Scientist: The target is a B30.2/SPRY domain-containing protein from Clupeocephala, possibly just one domain of it: MGNKCSLKIIQQFAVEVILDPDTANPYLVLSRDGKQVHHADVRQKLSDNPNRFDVCFNVLGKQGFSSGKFYFEVQVQDKTDWTVGVAKESSERKGNITLSPEDGFWTIWLRNEDEYEAIDYPSVHLSVKSQLQKVGVFVDYEGGMVSFYDADTADHLYTFSDCNFTEKLLPYFSPCTNDDGENSLVSLTSRTPLNLLRFVAFQ

The starting design is an 82-residue minibinder: DEKEKDEFFKKIAEILYKKGPEFVSKNIKSNKDAVEFLEKSGELKEEKDKILFKKYKNNIDNQEAISQYIQKLRKKYKKLQQ

Backbone model:
Amino acid sequence: MGNKCSLKIIQQFAVEVILDPDTANPYLVLSRDGKQVHHADVRQKLSDNPNRFDVCFNVLGKQGFSSGKFYFEVQVQDKTDWTVGVAKESSERKGNITLSPEDGFWTIWLRNEDEYEAIDYPSVHLSVKSQLQKVGVFVDYEGGMVSFYDADTADHLYTFSDCNFTEKLLPYFSPCTNDDGENSLVSLTSRTPLNLLRFVAFQ
Amino acid sequence: DEKEKDEFFKKIAEILYKKGPEFVSKNIKSNKDAVEFLEKSGELKEEKDKILFKKYKNNIDNQEAISQYIQKLRKKYKKLQQ
């Protein structure tokens, strides 16, 4: 990868993301194939466990990565609030979650329909030309970088640099709450051999 | 230290919840707004809480649960107006 990397080259590192139901907050409902998540108004009767988020409406991907390069895409179309990125395997699950690289999270978020930020220290406002529908997340483990892209336009959004990765990284996702309490699912797009548009967000 | 931080952030969420959906929708759109509100409003009455606020205020911006509670209260207000 050069200083400016084509999204098509990055997409060759695509991996399939399956959400881990053992980590999902009890208000989150996962699709049967593990590729879609939404917030429900009714808490599910699930047993607690050490890996489950109990306060924050968060869920992790099942497979983690501790070397090489990997990429995944998340459909966030029509969502007004969400968080996406990666987290270290040992990241905190209980109580409030501090989203920062120092605490093992490399994320961007949307709040209030149009407030995009990279949750760095300090947080960085992201100038997004049009509302994001699909977010690409790229990790270069040895290079110490996590990069975010608009997967529809190929625009670069943000890169966390000089990351000191020392453990497995897991895809991290929060659909936050539903607007007006309604459940929404985003549809899967057509697939290609390296294009994983199955990790989705909902409204 | 983590217990202390977590309990303080729960108190912040309780303060916002007690202010209610209308107040939050009109005045508290982000964690940064919540910090400004707590600094100026006098809602942190006890000296212990003022000390904890000074200690942790720079960490409020990146608190996922606080941002999610703000969003929840704002969406509840929209629902009540329908």

How does it sit on the target?

Colleague: The structures and binding effects, however believable, are computed rather than measured. Binder helix 5 makes most of the contacts. Its Glu64 forms a salt bridge with target Arg111, Gln68 lies against target Cys56 and Phe57, and Gln71 and Lys75 reach the target loops bearing Asp81 and Thr177. Binder residues 62 to 65 follow the target loop from Asn96 to Leu99, joined to it partly by backbone hydrogen bonds.

Scientist: Taking that as the reference, what does E2K do?

Colleague: Predicted affinity rises, and this candidate becomes the reference. Glu2, in binder helix 1, has no lasting contact. Lysine rests against target Glu92 and hydrogen-bonds to the target backbone at Lys94 and Asn96. A positive charge probably suits that acidic neighbor.

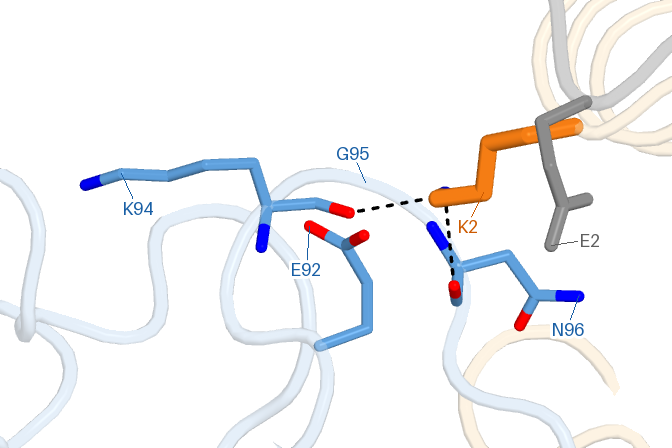
E2K beside target Glu92, Lys94 and Asn96, with the old side chain gray, the new one orange and target residues blue. These views use one predicted model apiece and draw its polar contacts as dashes; the text counts only contacts that most of the models share.

Scientist: What about E64L, in helix 5?

Colleague: It is predicted to bind worse, so Glu64 stays. Leucine still touches target Cys56, Ile97 and Leu99, but gives up the salt bridge to Arg111 and the hydrogen bond to Thr83. Binder Gln68 also loses hydrogen bonds to target Asn58 and Ser174. The site seems to need polar partners as well as packing.

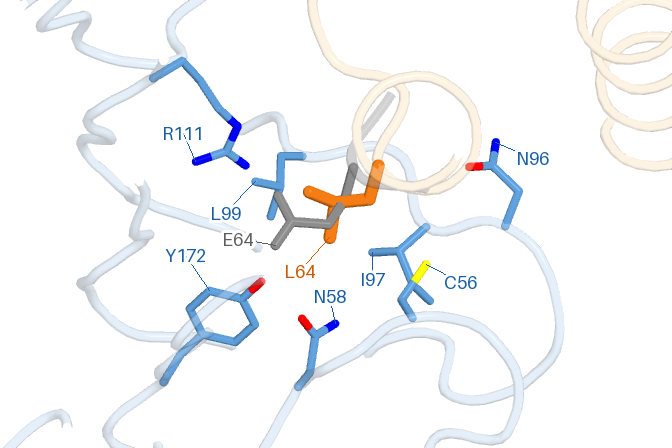
E64L among target Cys56, Ile97, Leu99 and Arg111.

Scientist: And D61A, in helix 4?

Colleague: Predicted affinity falls, and Asp61 is kept. Both aspartate and alanine only graze target Trp109, and nearby binder residues actually gain contacts, so the interface does not explain the drop.

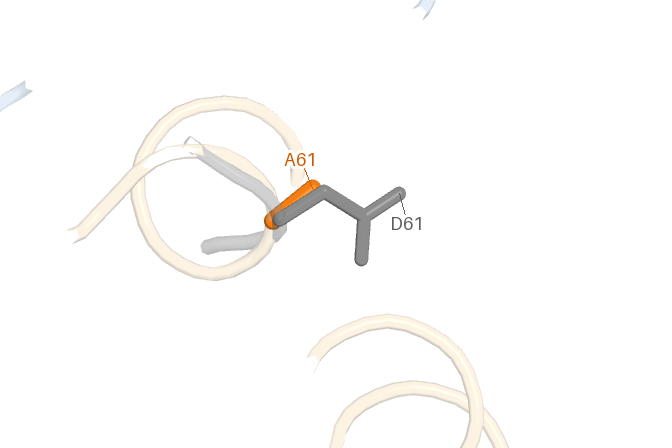
D61A, with no target residue near enough to draw.

Scientist: How does Q63S fare?

Colleague: This candidate is predicted to bind better and becomes the reference. In the binder loop before helix 5, Gln63 lies against target Asn96 and Thr98 and hydrogen-bonds to both. Serine keeps only the bond to Asn96, but binder Asn58 now reaches target Tyr121, and binder Asn62 meets target Ile119. A smaller side chain may let helix 4 settle against the target, although some contacts elsewhere are lost.

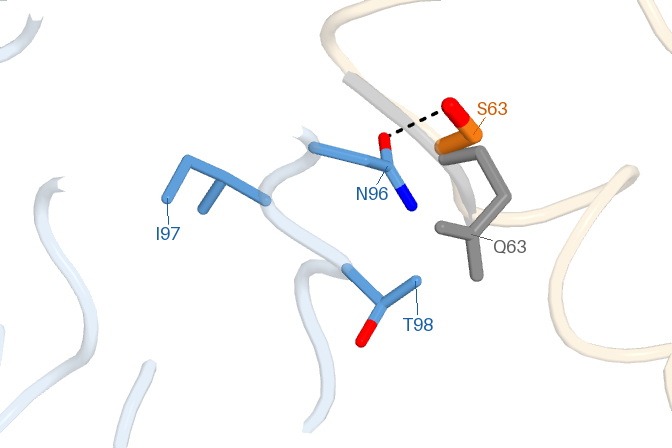
Q63S next to target Asn96, Ile97 and Thr98.

Scientist: What happens next door with N62R?

Colleague: Predicted affinity rises, so the reference takes Arg62. Asparagine at this helix 4 position touches target Ile119 and hydrogen-bonds to Ser123. Arginine drops the Ser123 bond, keeps the backbone pairing with target Leu99, and spreads across Leu99, Ser100, Ile119 and Tyr121. With no salt bridge appearing, the benefit may come from a long side chain that covers this surface while remaining polar at its tip.

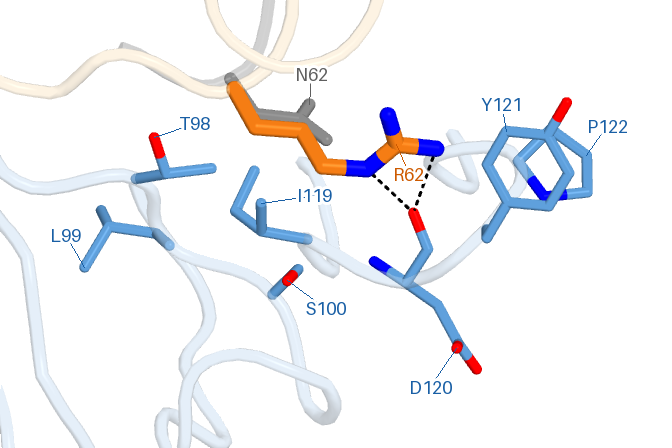
N62R with target Leu99, Ser100, Ile119 and Tyr121.

Scientist: What does K10N do in helix 1?

Colleague: Predicted affinity is about the same, and the reference stands. Neither lysine nor asparagine holds a contact with the target, which probably explains the indifference.

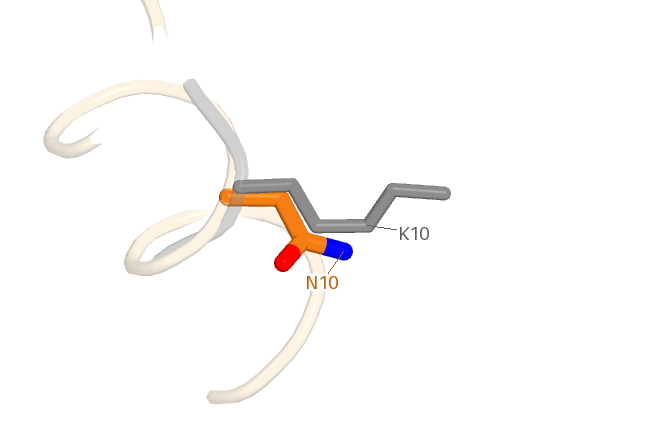
K10N, with no target residue within drawing range.

Scientist: And A13K, in the same helix?

Colleague: It is predicted to bind about as well, so Ala13 stays. Alanine makes no stable contact, and lysine merely brushes target Val55 and Asn96, apparently too lightly to matter.

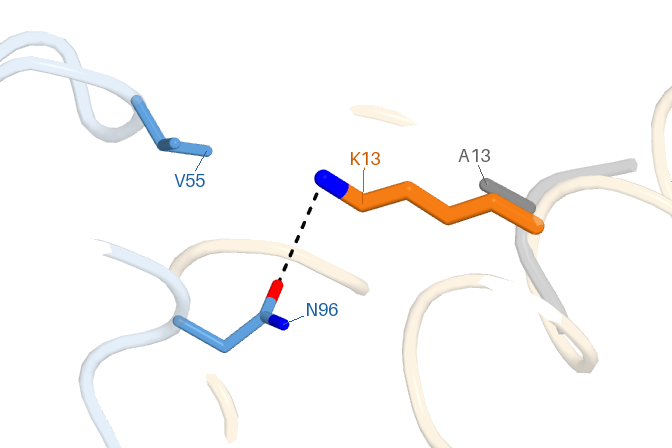
A13K near target Val55 and Asn96.

Scientist: What about N58D, in the binder's helix 4?

Colleague: Predicted affinity holds level, and the edit is not carried forward. Binder Asn58 only skims target Tyr121 in this reference, whereas aspartate hydrogen-bonds to it. Binder Gln71 meanwhile trades its contacts with target Thr177 for a bond to Asn112, so gains and losses may cancel.

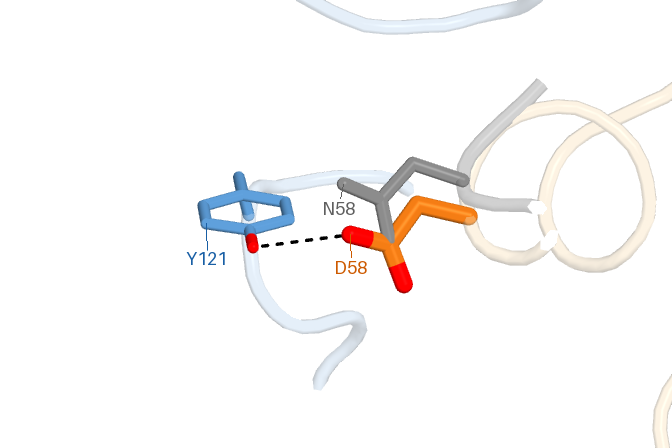
N58D beside target Tyr121.

Scientist: How does R62M compare?

Colleague: It is predicted to bind far worse, so Arg62 remains. Methionine keeps no steady hold on the target: the packing across Leu99, Ser100, Ile119 and Tyr121 disappears, along with the backbone bond to Leu99. Asparagine and arginine both support that bond, which suggests that length without a polar end is a poor fit here.

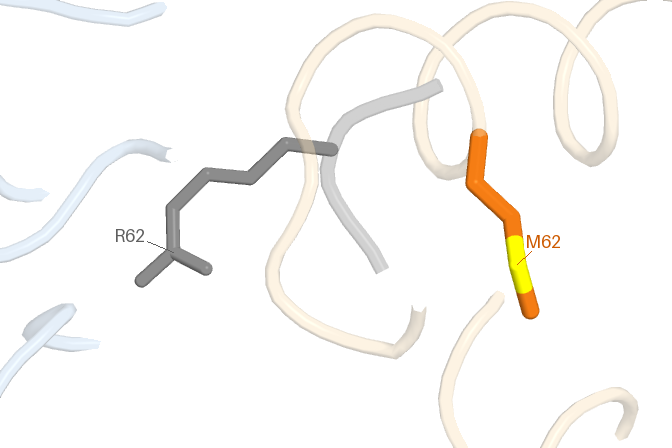
R62M, with the old binder laid onto the new pose and no target residue close enough to draw.

Scientist: What comes of N59K, also in helix 4?

Colleague: There is little change in predicted affinity, and the reference keeps Asn59. Both side chains lean on target Thr98. Lysine exchanges the hydrogen bond to that residue for a salt bridge with target Asp103, seemingly an even trade.

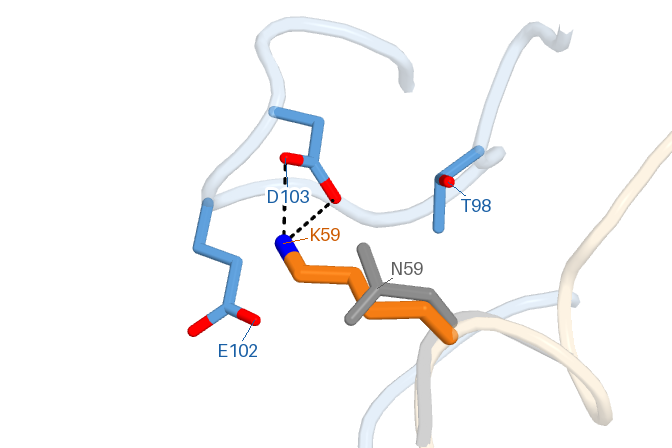
N59K with target Thr98, Glu102 and Asp103.

Scientist: And S63T?

Colleague: Predicted affinity falls, so Ser63 stays. Serine's hydrogen bond to target Asn96 gives way to glancing contacts, and the backbone of binder Ala65 loses its bond to Asn96 too. Threonine's extra methyl group may crowd this loop, consistent with serine also outranking the larger glutamine.

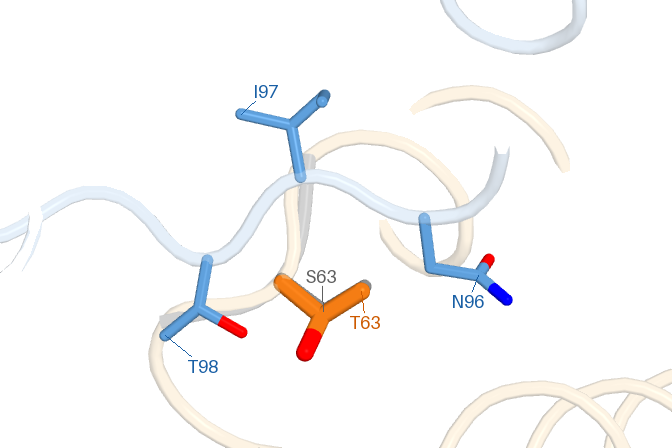
S63T alongside target Asn96, Ile97 and Thr98.

Scientist: What about K2E, restoring the starting residue?

Colleague: That candidate is predicted to bind worse, and Lys2 is retained. Lysine's contact with target Glu92 and its hydrogen bond to the Lys94 backbone are replaced by a negative charge close to Glu92. Repulsion is a likely cause, and both directions of the swap agree.

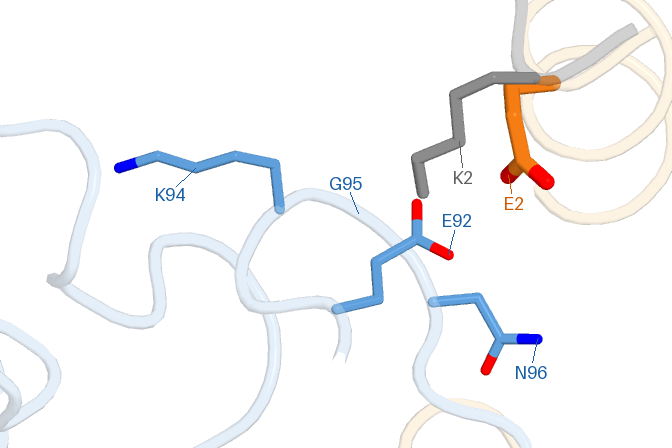
K2E near target Glu92, Lys94 and Asn96.

Scientist: What does K72L do in helix 5?

Colleague: Predicted affinity rises, making this the reference. Lys72 has no persistent contact by this point, while leucine nestles against target Phe57 and Thr177. An aromatic ring and a threonine methyl group plausibly suit a nonpolar partner. Farther along the helix, binder Lys75 gains a hydrogen bond to target Asn178, and binder Lys79 a salt bridge with target Asp41.

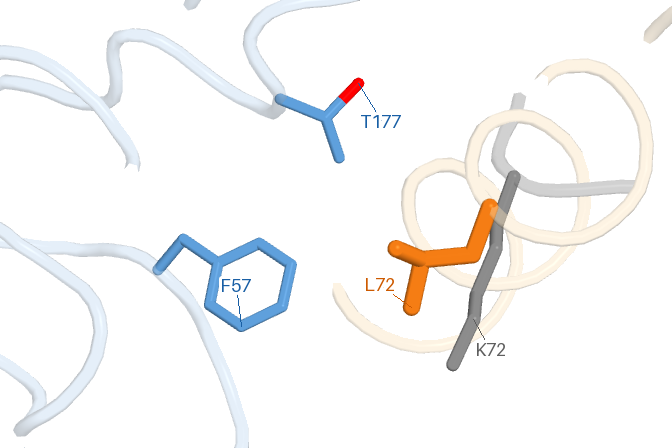
K72L with target Phe57 and Thr177.

Scientist: How does A13K fare on this reference?

Colleague: Again predicted affinity hardly moves, and the edit is left out. Where alanine has no firm contact, lysine just grazes target Val55. The position appears peripheral in both backgrounds.

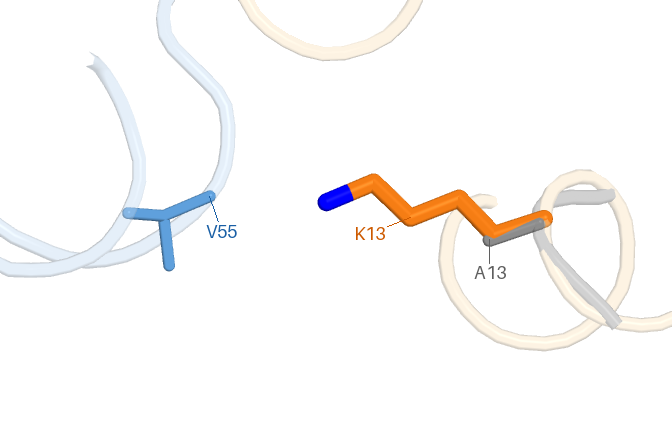
A13K beside target Val55.

Scientist: What happens with E64W?

Colleague: Predicted affinity falls steeply, so Glu64 stays. Tryptophan touches more of the target, including Trp109, Ser174 and Cys176, and hydrogen-bonds to target Asn58. But it forfeits glutamate's salt bridge to target Arg111 and hydrogen bonds to Thr83 and Tyr172. Together with E64L, this suggests that nonpolar contact cannot replace the carboxylate's network.

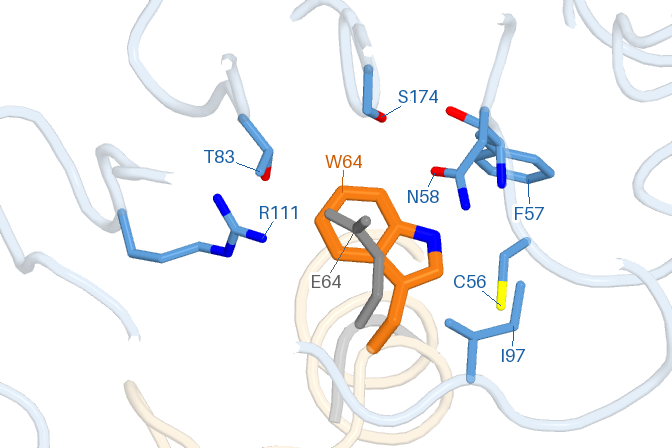
E64W among target Cys56, Asn58, Thr83, Arg111 and Ser174.

Scientist: And Q68M, one turn along the helix?

Colleague: It is predicted to bind better and becomes the reference. Glutamine touches target Phe57 and hydrogen-bonds to its backbone and to Ser174. Methionine gives up those bonds and lies against target Val55 and Phe57. Its flexible, nonpolar chain probably matches that patch better, and avoids the cost of stripping water from an amide.

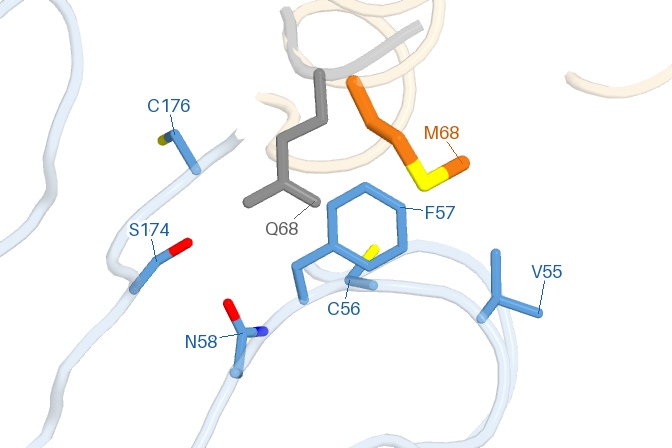
Q68M with target Val55, Phe57 and Ser174.

Scientist: Which design is best overall?

Colleague: The one carrying E2K, N62R, Q63S, Q68M and K72L. It is predicted to bind far better than the start, with a confidently modelled interface. Its sequence is: DKKEKDEFFKKIAEILYKKGPEFVSKNIKSNKDAVEFLEKSGELKEEKDKILFKKYKNNIDRSEAISMYIQLLRKKYKKLQQ

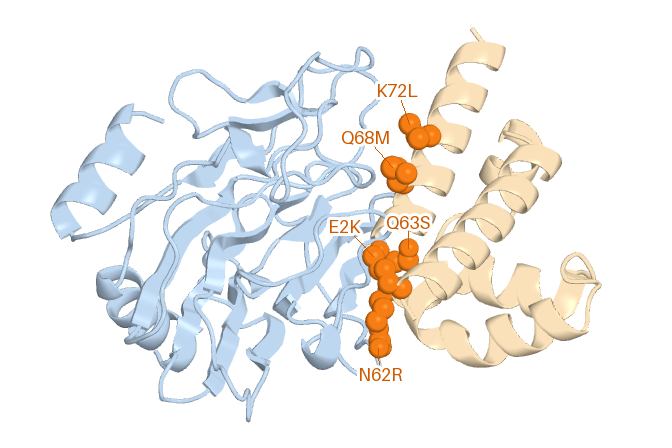
The final complex, with the target pale blue, the binder pale orange and side chains that differ from the start as orange spheres.

Scientist: So what does this target want from a binder?

Colleague: The predictions favor an interface carried by binder helix 5 and the residues just before it. At binder position 64 they favor glutamate, facing target Arg111, Thr83 and Tyr172. Position 62 does best with a long, polar arginine lying over target Leu99 and Ile119, and position 63 with a small serine bonded to target Asn96. Nonpolar side chains are preferred around target Phe57, with methionine at binder position 68 and leucine at 72. At the edge, binder Lys2 complements target Glu92, while the edits at binder positions 10, 13, 58 and 59 make little predicted difference.

In the binder, the predictions disfavor leucine or tryptophan at 64, methionine at 62, threonine or glutamine at 63, glutamate at 2 and, for unclear reasons, alanine at 61. Nonpolar packing appears to help where the target offers a nonpolar patch, but not at the expense of the charged network around target Arg111.